# Fitting a helical minibinder to an ArsR-type protein

The site on this target, an HTH arsR-type domain-containing protein, mixes nonpolar helix surfaces with charged and polar groups. A binder has to cover the nonpolar parts without crowding them or cutting charges off from water. All structures and effects on binding described here are computed, so they are plausible estimates and not measurements.

Target sequence: MNDIVLLGKALSDPTRVRILHALLHSDLCVCEMVDALELGQSTLSAHLQTIRQAGIVETSRRHKMVSYSLAEEARQLIAPIFRLSEPALSADHRLTRDCSRIQERLGLRSHGQCIYGPGQLDRGEDTKK

Starting minibinder, 63 residues: SSAAFILAVLGRILAGDGEDITEEEVRAVISELERAMERYGEENPFLRRLYDAATRFYRRRFG

Here is the predicted structure of the unmutated complex.
């Protein structure tokens, strides 16, 4: 099985590590990832293409949005890798910020669906804490 | 982000695309994998595959 080489390609960039880390916690729409990870849309799209070509994510259309999720087999391979670095991950300011922004986006979903584009949060007052 | 950077080094080793990886970076990856196998290795034989790949890379490049 050459899954390890394909996994390696998906992991070979720090930005893709951030994307995979985010997908370990929740399935995400493109708009959520753009906003949470603070990436340009073209940059995110290129990374997602690489991850998808590695065969470790699945996509589904939910209404007018594409949602990304880790394939279950890939999740089983990736989760231990991130557990390997858990103390460093918890102390990493970029990854901590990523998770916080992801949780904010998940709280803004309607009927389980992403409804806000990346820039639309600036007019929301849903930062209720 | 040192955590994301170390994991990216592992990814490049696994993909066979590591021309710019330093010996210190590979040793850091191997050290993390040794710790992971010590803590989780009985339930996760995949960690042994990762370790074997990293040590093969080390030997080919720096051995």

In the starting complex, binder helix 1 lies against the target's N-terminal region, from Ile4 to Val17, and also reaches target Phe82, Ala88 and Leu89. Helix 2 meets target Arg83 and Leu84, while helix 3 covers target Ile4, Leu7, Leu77 and Ile81. Each design is made from, and compared with, the current lead, meaning the best design so far.

## The middle of helix 1

Ala8Lys makes predicted binding much weaker. The binder's alanine rests against target Asp13 and Pro14, whereas the lysine design cannot be placed reliably on the target. A positive charge might seem suited to the nearby aspartate, but there is probably too little room for a long side chain.

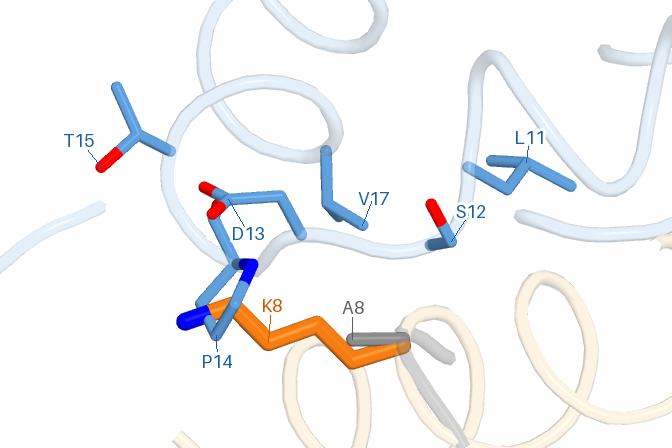
Ala8Lys overlaid on the earlier pose near target Asp13 and Pro14, with the old side chain gray, the new one orange and target residues blue. These views use one predicted model apiece and draw its polar contacts as dashes; some don't hold up in repeat predictions, and the text doesn't count them.

Phe5Leu+Ala8Arg also gives much weaker predicted binding. Both original residues touch target Pro14, and the mutated binder has no dependable position. The two effects cannot be separated, although the lysine result casts suspicion on the long, charged residue at position 8.

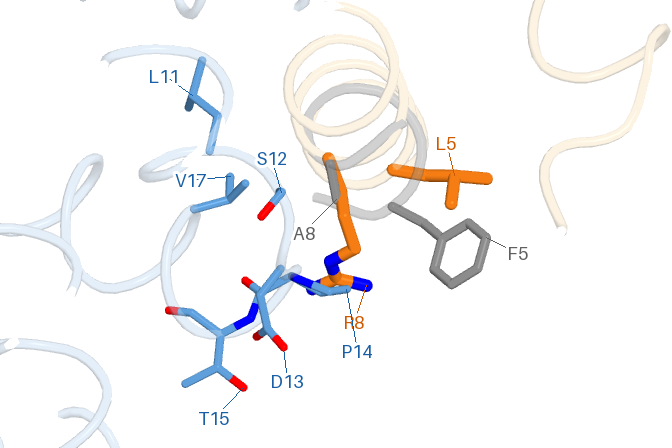
Phe5Leu+Ala8Arg overlaid on the earlier pose beside target Ser12, Asp13 and Pro14.

With Leu7Gln, predicted binding is weaker. The binder's leucine lies against target Val17 and Phe82, and no trustworthy arrangement emerges for glutamine. An amide here would probably give up water without finding hydrogen-bond partners on those nonpolar side chains.

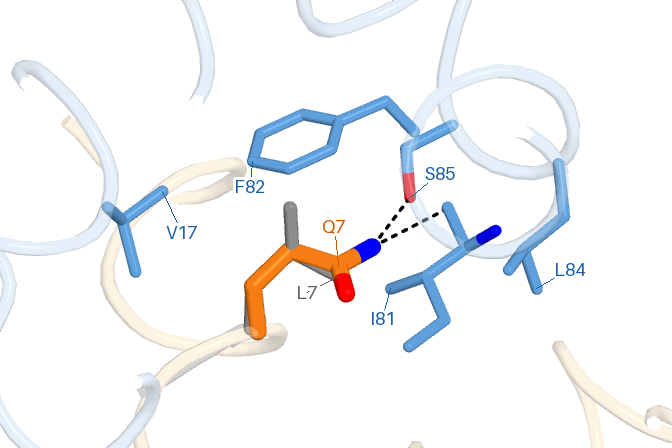
Leu7Gln among target Val17, Ile81 and Phe82.

Leu7Phe+Arg12Met leaves predicted binding about the same, and neither mutation is kept. Phenylalanine retains target Val17 and Phe82 and adds Ile81, Ser85 and Leu89, while methionine touches target Ser12 as arginine does. Binder Leu47 gains target Leu84, but binder Ala3 and Phe5 lose target Ala88 and Pro14, respectively. Position 7 appears to tolerate a larger nonpolar group, with gains and losses perhaps cancelling.

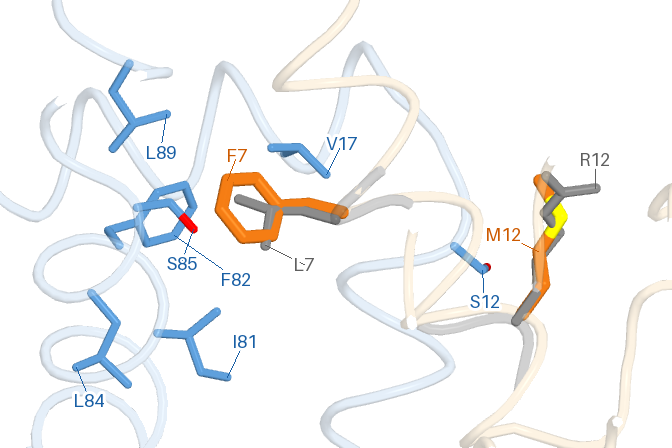
Leu7Phe+Arg12Met with target Ser12, Val17, Phe82 and Leu89.

Predicted binding is far weaker with Gly11Leu. The binder's glycine only grazes target Gly8, Lys9, Leu11 and Ser12, and the leucine design yields no reliable complex. Sparse contact need not mean spare room: the absence of a side chain probably lets the two helices approach closely.

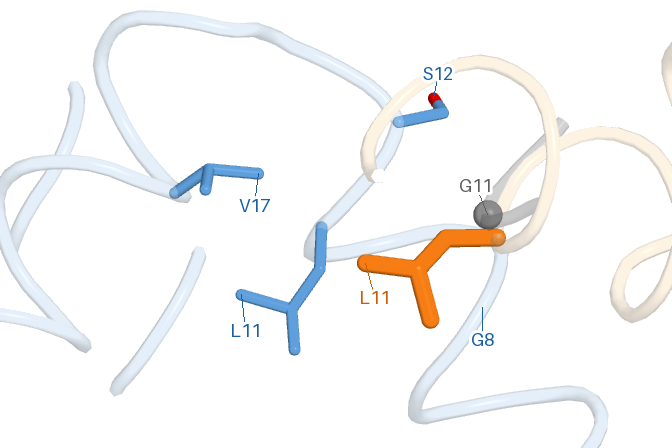
Gly11Leu facing target Gly8, Leu11 and Ser12.

## Helix 3 near target Pro80 and Leu84

Leu47Val makes predicted binding much stronger, and this design becomes the current lead. Leucine only brushes target Pro80, whereas valine settles against target Leu84. Binder Tyr40 also gains target Leu84 and a hydrogen bond to the backbone of target Arg83, and binder Arg39 reaches target Pro87, although binder Leu50 loosens from target Ile4. The shorter side chain may allow helices 2 and 3 to seat more closely on this stretch.

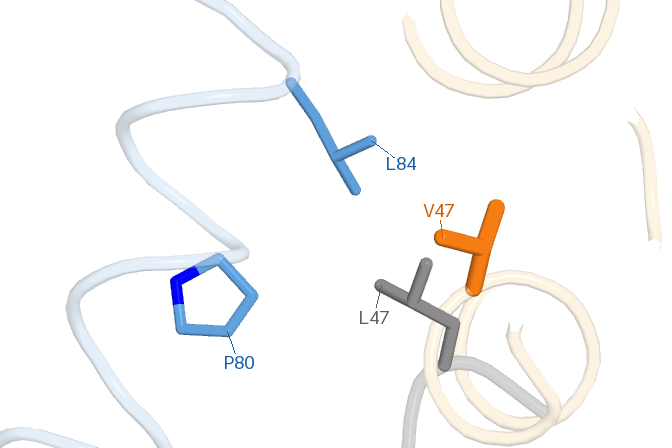
Leu47Val beside target Pro80 and Leu84.

## The N-terminal end of helix 1

Ala4Val has essentially no effect on predicted binding and is not retained. Valine keeps alanine's contacts with target Pro14 and Val17 and adds Leu95, while binder Leu7 gains target Leu89. These gains may be offset at the binder's tip, where Ser1 loses target Arg94 and the backbones of Ser2 and Ala3 lose hydrogen bonds to target Asp92.

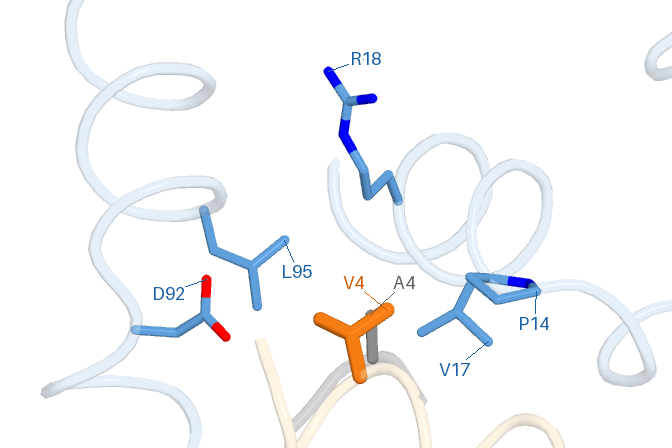
Ala4Val among target Pro14, Val17 and Leu95.

Ala4Ile gives stronger predicted binding and is carried forward. The binder's tip suffers the same losses as with valine, but isoleucine reaches target Arg18, Asp92 and Arg94 as well as Pro14, Val17 and Leu95. Its extra carbon plausibly fills this recess well enough to outweigh the cost, since even charged residues offer hydrocarbon stems to lean on.

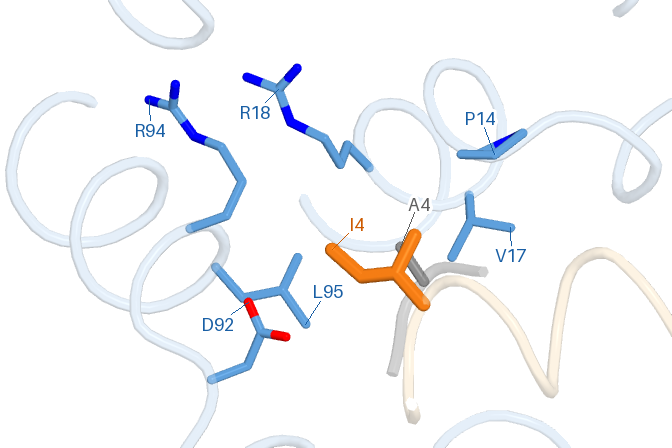
Ala4Ile with target Pro14, Val17, Arg18, Asp92, Arg94 and Leu95.

## The face formed by helices 2 and 3

Ala36Val weakens predicted binding. Both alanine and valine touch target Leu84, so the added bulk brings no new partner, and binder Ile4 loses target Arg94. Valine's branching may shift the binder or suit the helix less well, but the local contacts do not settle the cause.

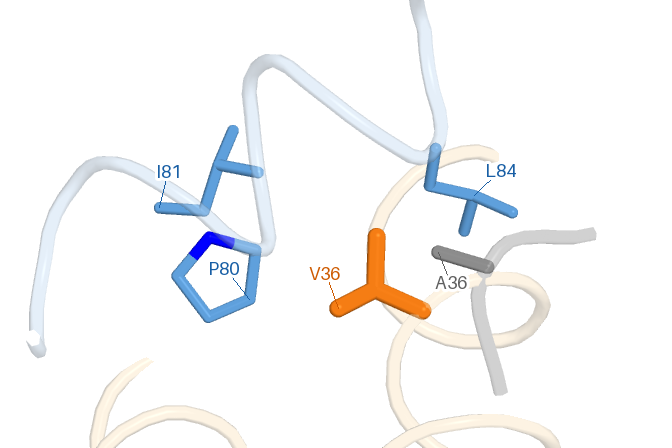
Ala36Val near target Pro80, Ile81 and Leu84.

With Glu32Met+Ala53Ile, predicted binding is stronger, and both mutations join the current lead. Glutamate only skims target Leu84 and Ser85, whereas methionine makes firm contact with Leu84. Position 53 goes from no consistent contact to a light touch on target Ile4. Replacing a charge beside a leucine with a nonpolar chain is a likely benefit, though neither mutation is tested alone.

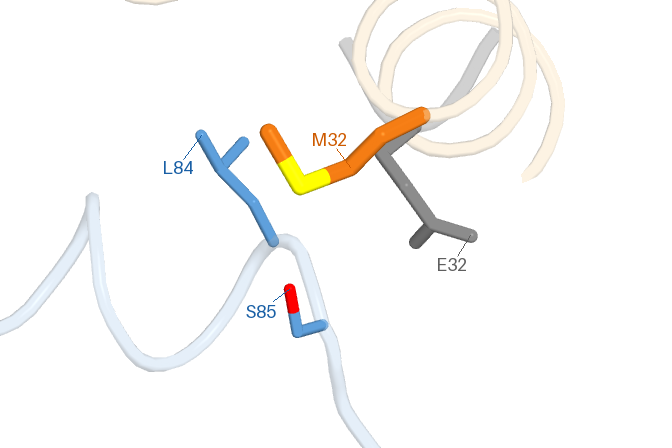
Glu32Met beside target Leu84 and Ser85.

Leu50Gly sharply weakens predicted binding. The binder's leucine has only marginal contact with target Ile4, Ile81 and Leu84, yet without it the binder's placement becomes uncertain. Glycine removes nonpolar bulk and tends to loosen helices, so the damage may lie in the binder's own fold.

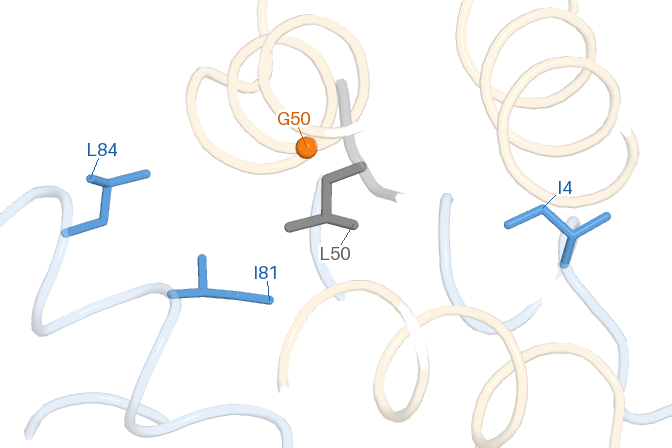
Leu50Gly opposite target Ile4, Ile81 and Leu84.

## Helix 1 around target Pro14

Ala8Arg, now on its own, makes predicted binding much weaker. Arginine keeps target Pro14 but exchanges Asp13 for Ser12. Nearby, binder Ala3 loses target Ala88, and binder Ile4 loses target Asp92 and Arg94. On helix 2, Met32, Arg35 and Tyr40 gain target Ile81, Leu84 and Pro80, respectively. The pattern suggests that a long side chain levers the start of helix 1 away, consistent with both earlier designs at position 8.

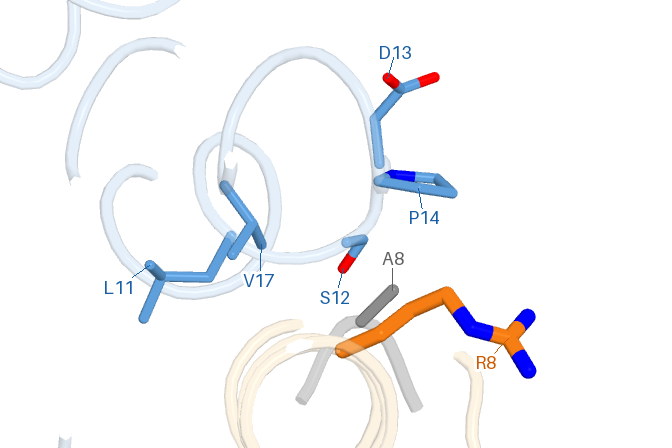
Ala8Arg next to target Ser12, Asp13 and Pro14.

For Ile4Met, predicted binding is far weaker. Methionine keeps all of isoleucine's partners except target Asp92, and binder Phe46 loses target Ile81. Such modest changes do not explain so large an effect. Since alanine and valine are both tolerated here, methionine's length and flexibility may be at fault.

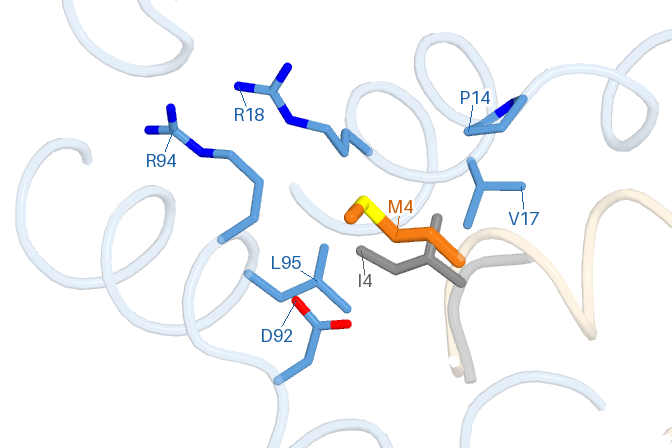
Ile4Met among target Pro14, Val17, Asp92 and Leu95.

## The target's first helix and the binder's periphery

Leu14Met+Ile21Leu+Glu42Arg strengthens predicted binding, and the design becomes the current lead. Methionine keeps leucine's contacts with target Ile4 and Gly8 and extends to target Leu7, while the binder's own Leu7 gains target Ser85. Loop positions 21 and 42 have no lasting target contact before or after. Fuller nonpolar coverage by Met14 is the simplest explanation, but the loop mutations could contribute through conformation or overall charge.

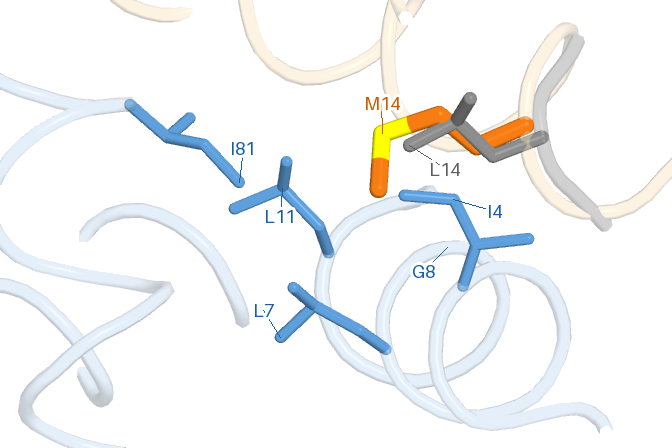
Leu14Met facing target Ile4, Leu7 and Gly8.

Arg48Asn+Arg49Phe leaves predicted binding about level, so the current lead stands. Neither arginine engages the target consistently, nor does the new asparagine, while phenylalanine reaches target Ile4. This extra nonpolar contact may be too peripheral to matter, or the asparagine may offset it.

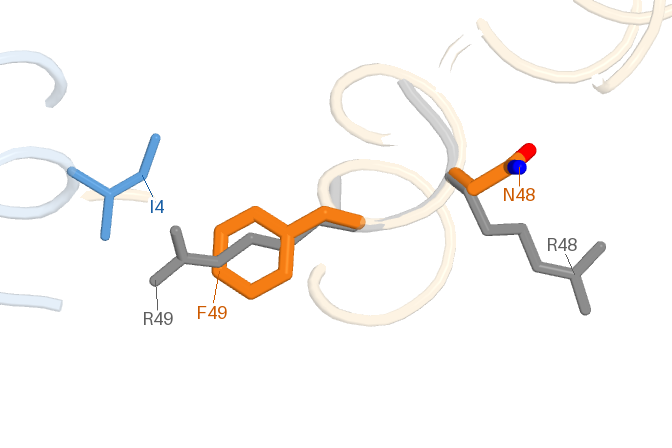
Arg48Asn+Arg49Phe with target Ile4.

Gly11Asp makes predicted binding much weaker. Glycine's light contact with target Gly8, Lys9, Leu11 and Ser12 gives way to a complex that cannot be modelled with confidence, despite the possible attraction to Lys9. Aspartate and leucine differ greatly in polarity yet fare alike, which points to lack of space as the shared cause.

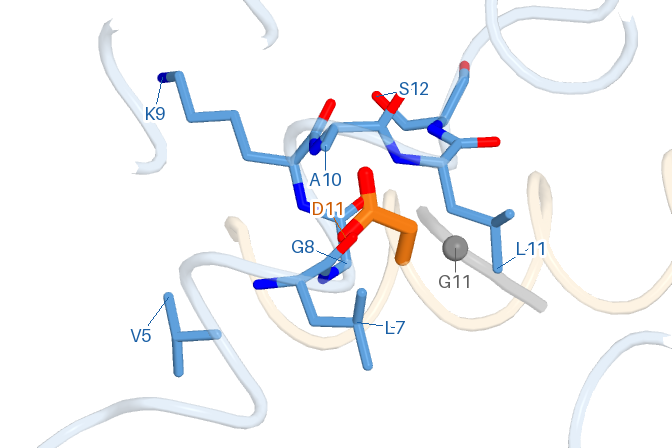
Gly11Asp overlaid on the earlier pose along target Gly8, Lys9, Leu11 and Ser12.

## The whole interface

The best design overall is Ala4Ile+Leu14Met+Ile21Leu+Glu32Met+Glu42Arg+Leu47Val+Ala53Ile. Its predicted binding is much stronger than that of the starting minibinder, and its interface is modelled with confidence.

Final sequence: SSAIFILAVLGRIMAGDGEDLTEEEVRAVISMLERAMERYGRENPFVRRLYDIATRFYRRRFG

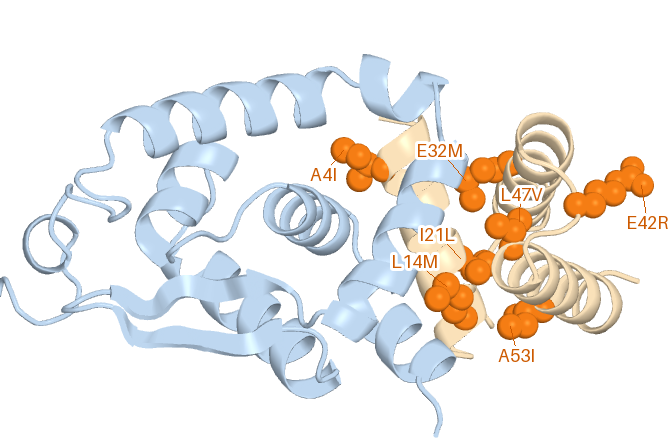
The final complex, with the target pale blue, the binder pale orange and side chains that differ from the start as orange spheres.

The predictions favor a largely nonpolar binder face with closely matched side-chain sizes. On helix 1, they favor isoleucine at position 4 among target Pro14, Val17 and Leu95, and a nonpolar residue such as leucine at 7 against target Val17 and Phe82. Alanine at 8 and glycine at 11 appear to permit the close approach. Around target Leu84, the preferred binder residues are valine at 47 and alanine at 36. Methionines at binder positions 14 and 32 extend the nonpolar coverage, although their support comes only from combined mutations.

The predictions disfavor long charged residues at binder position 8, a side chain at 11, a polar group at 7, methionine at 4, valine at 36 and glycine in place of Leu50. Extra contacts alone do not ensure stronger predicted binding, which seems to depend on filling the available space while leaving the tight spots small.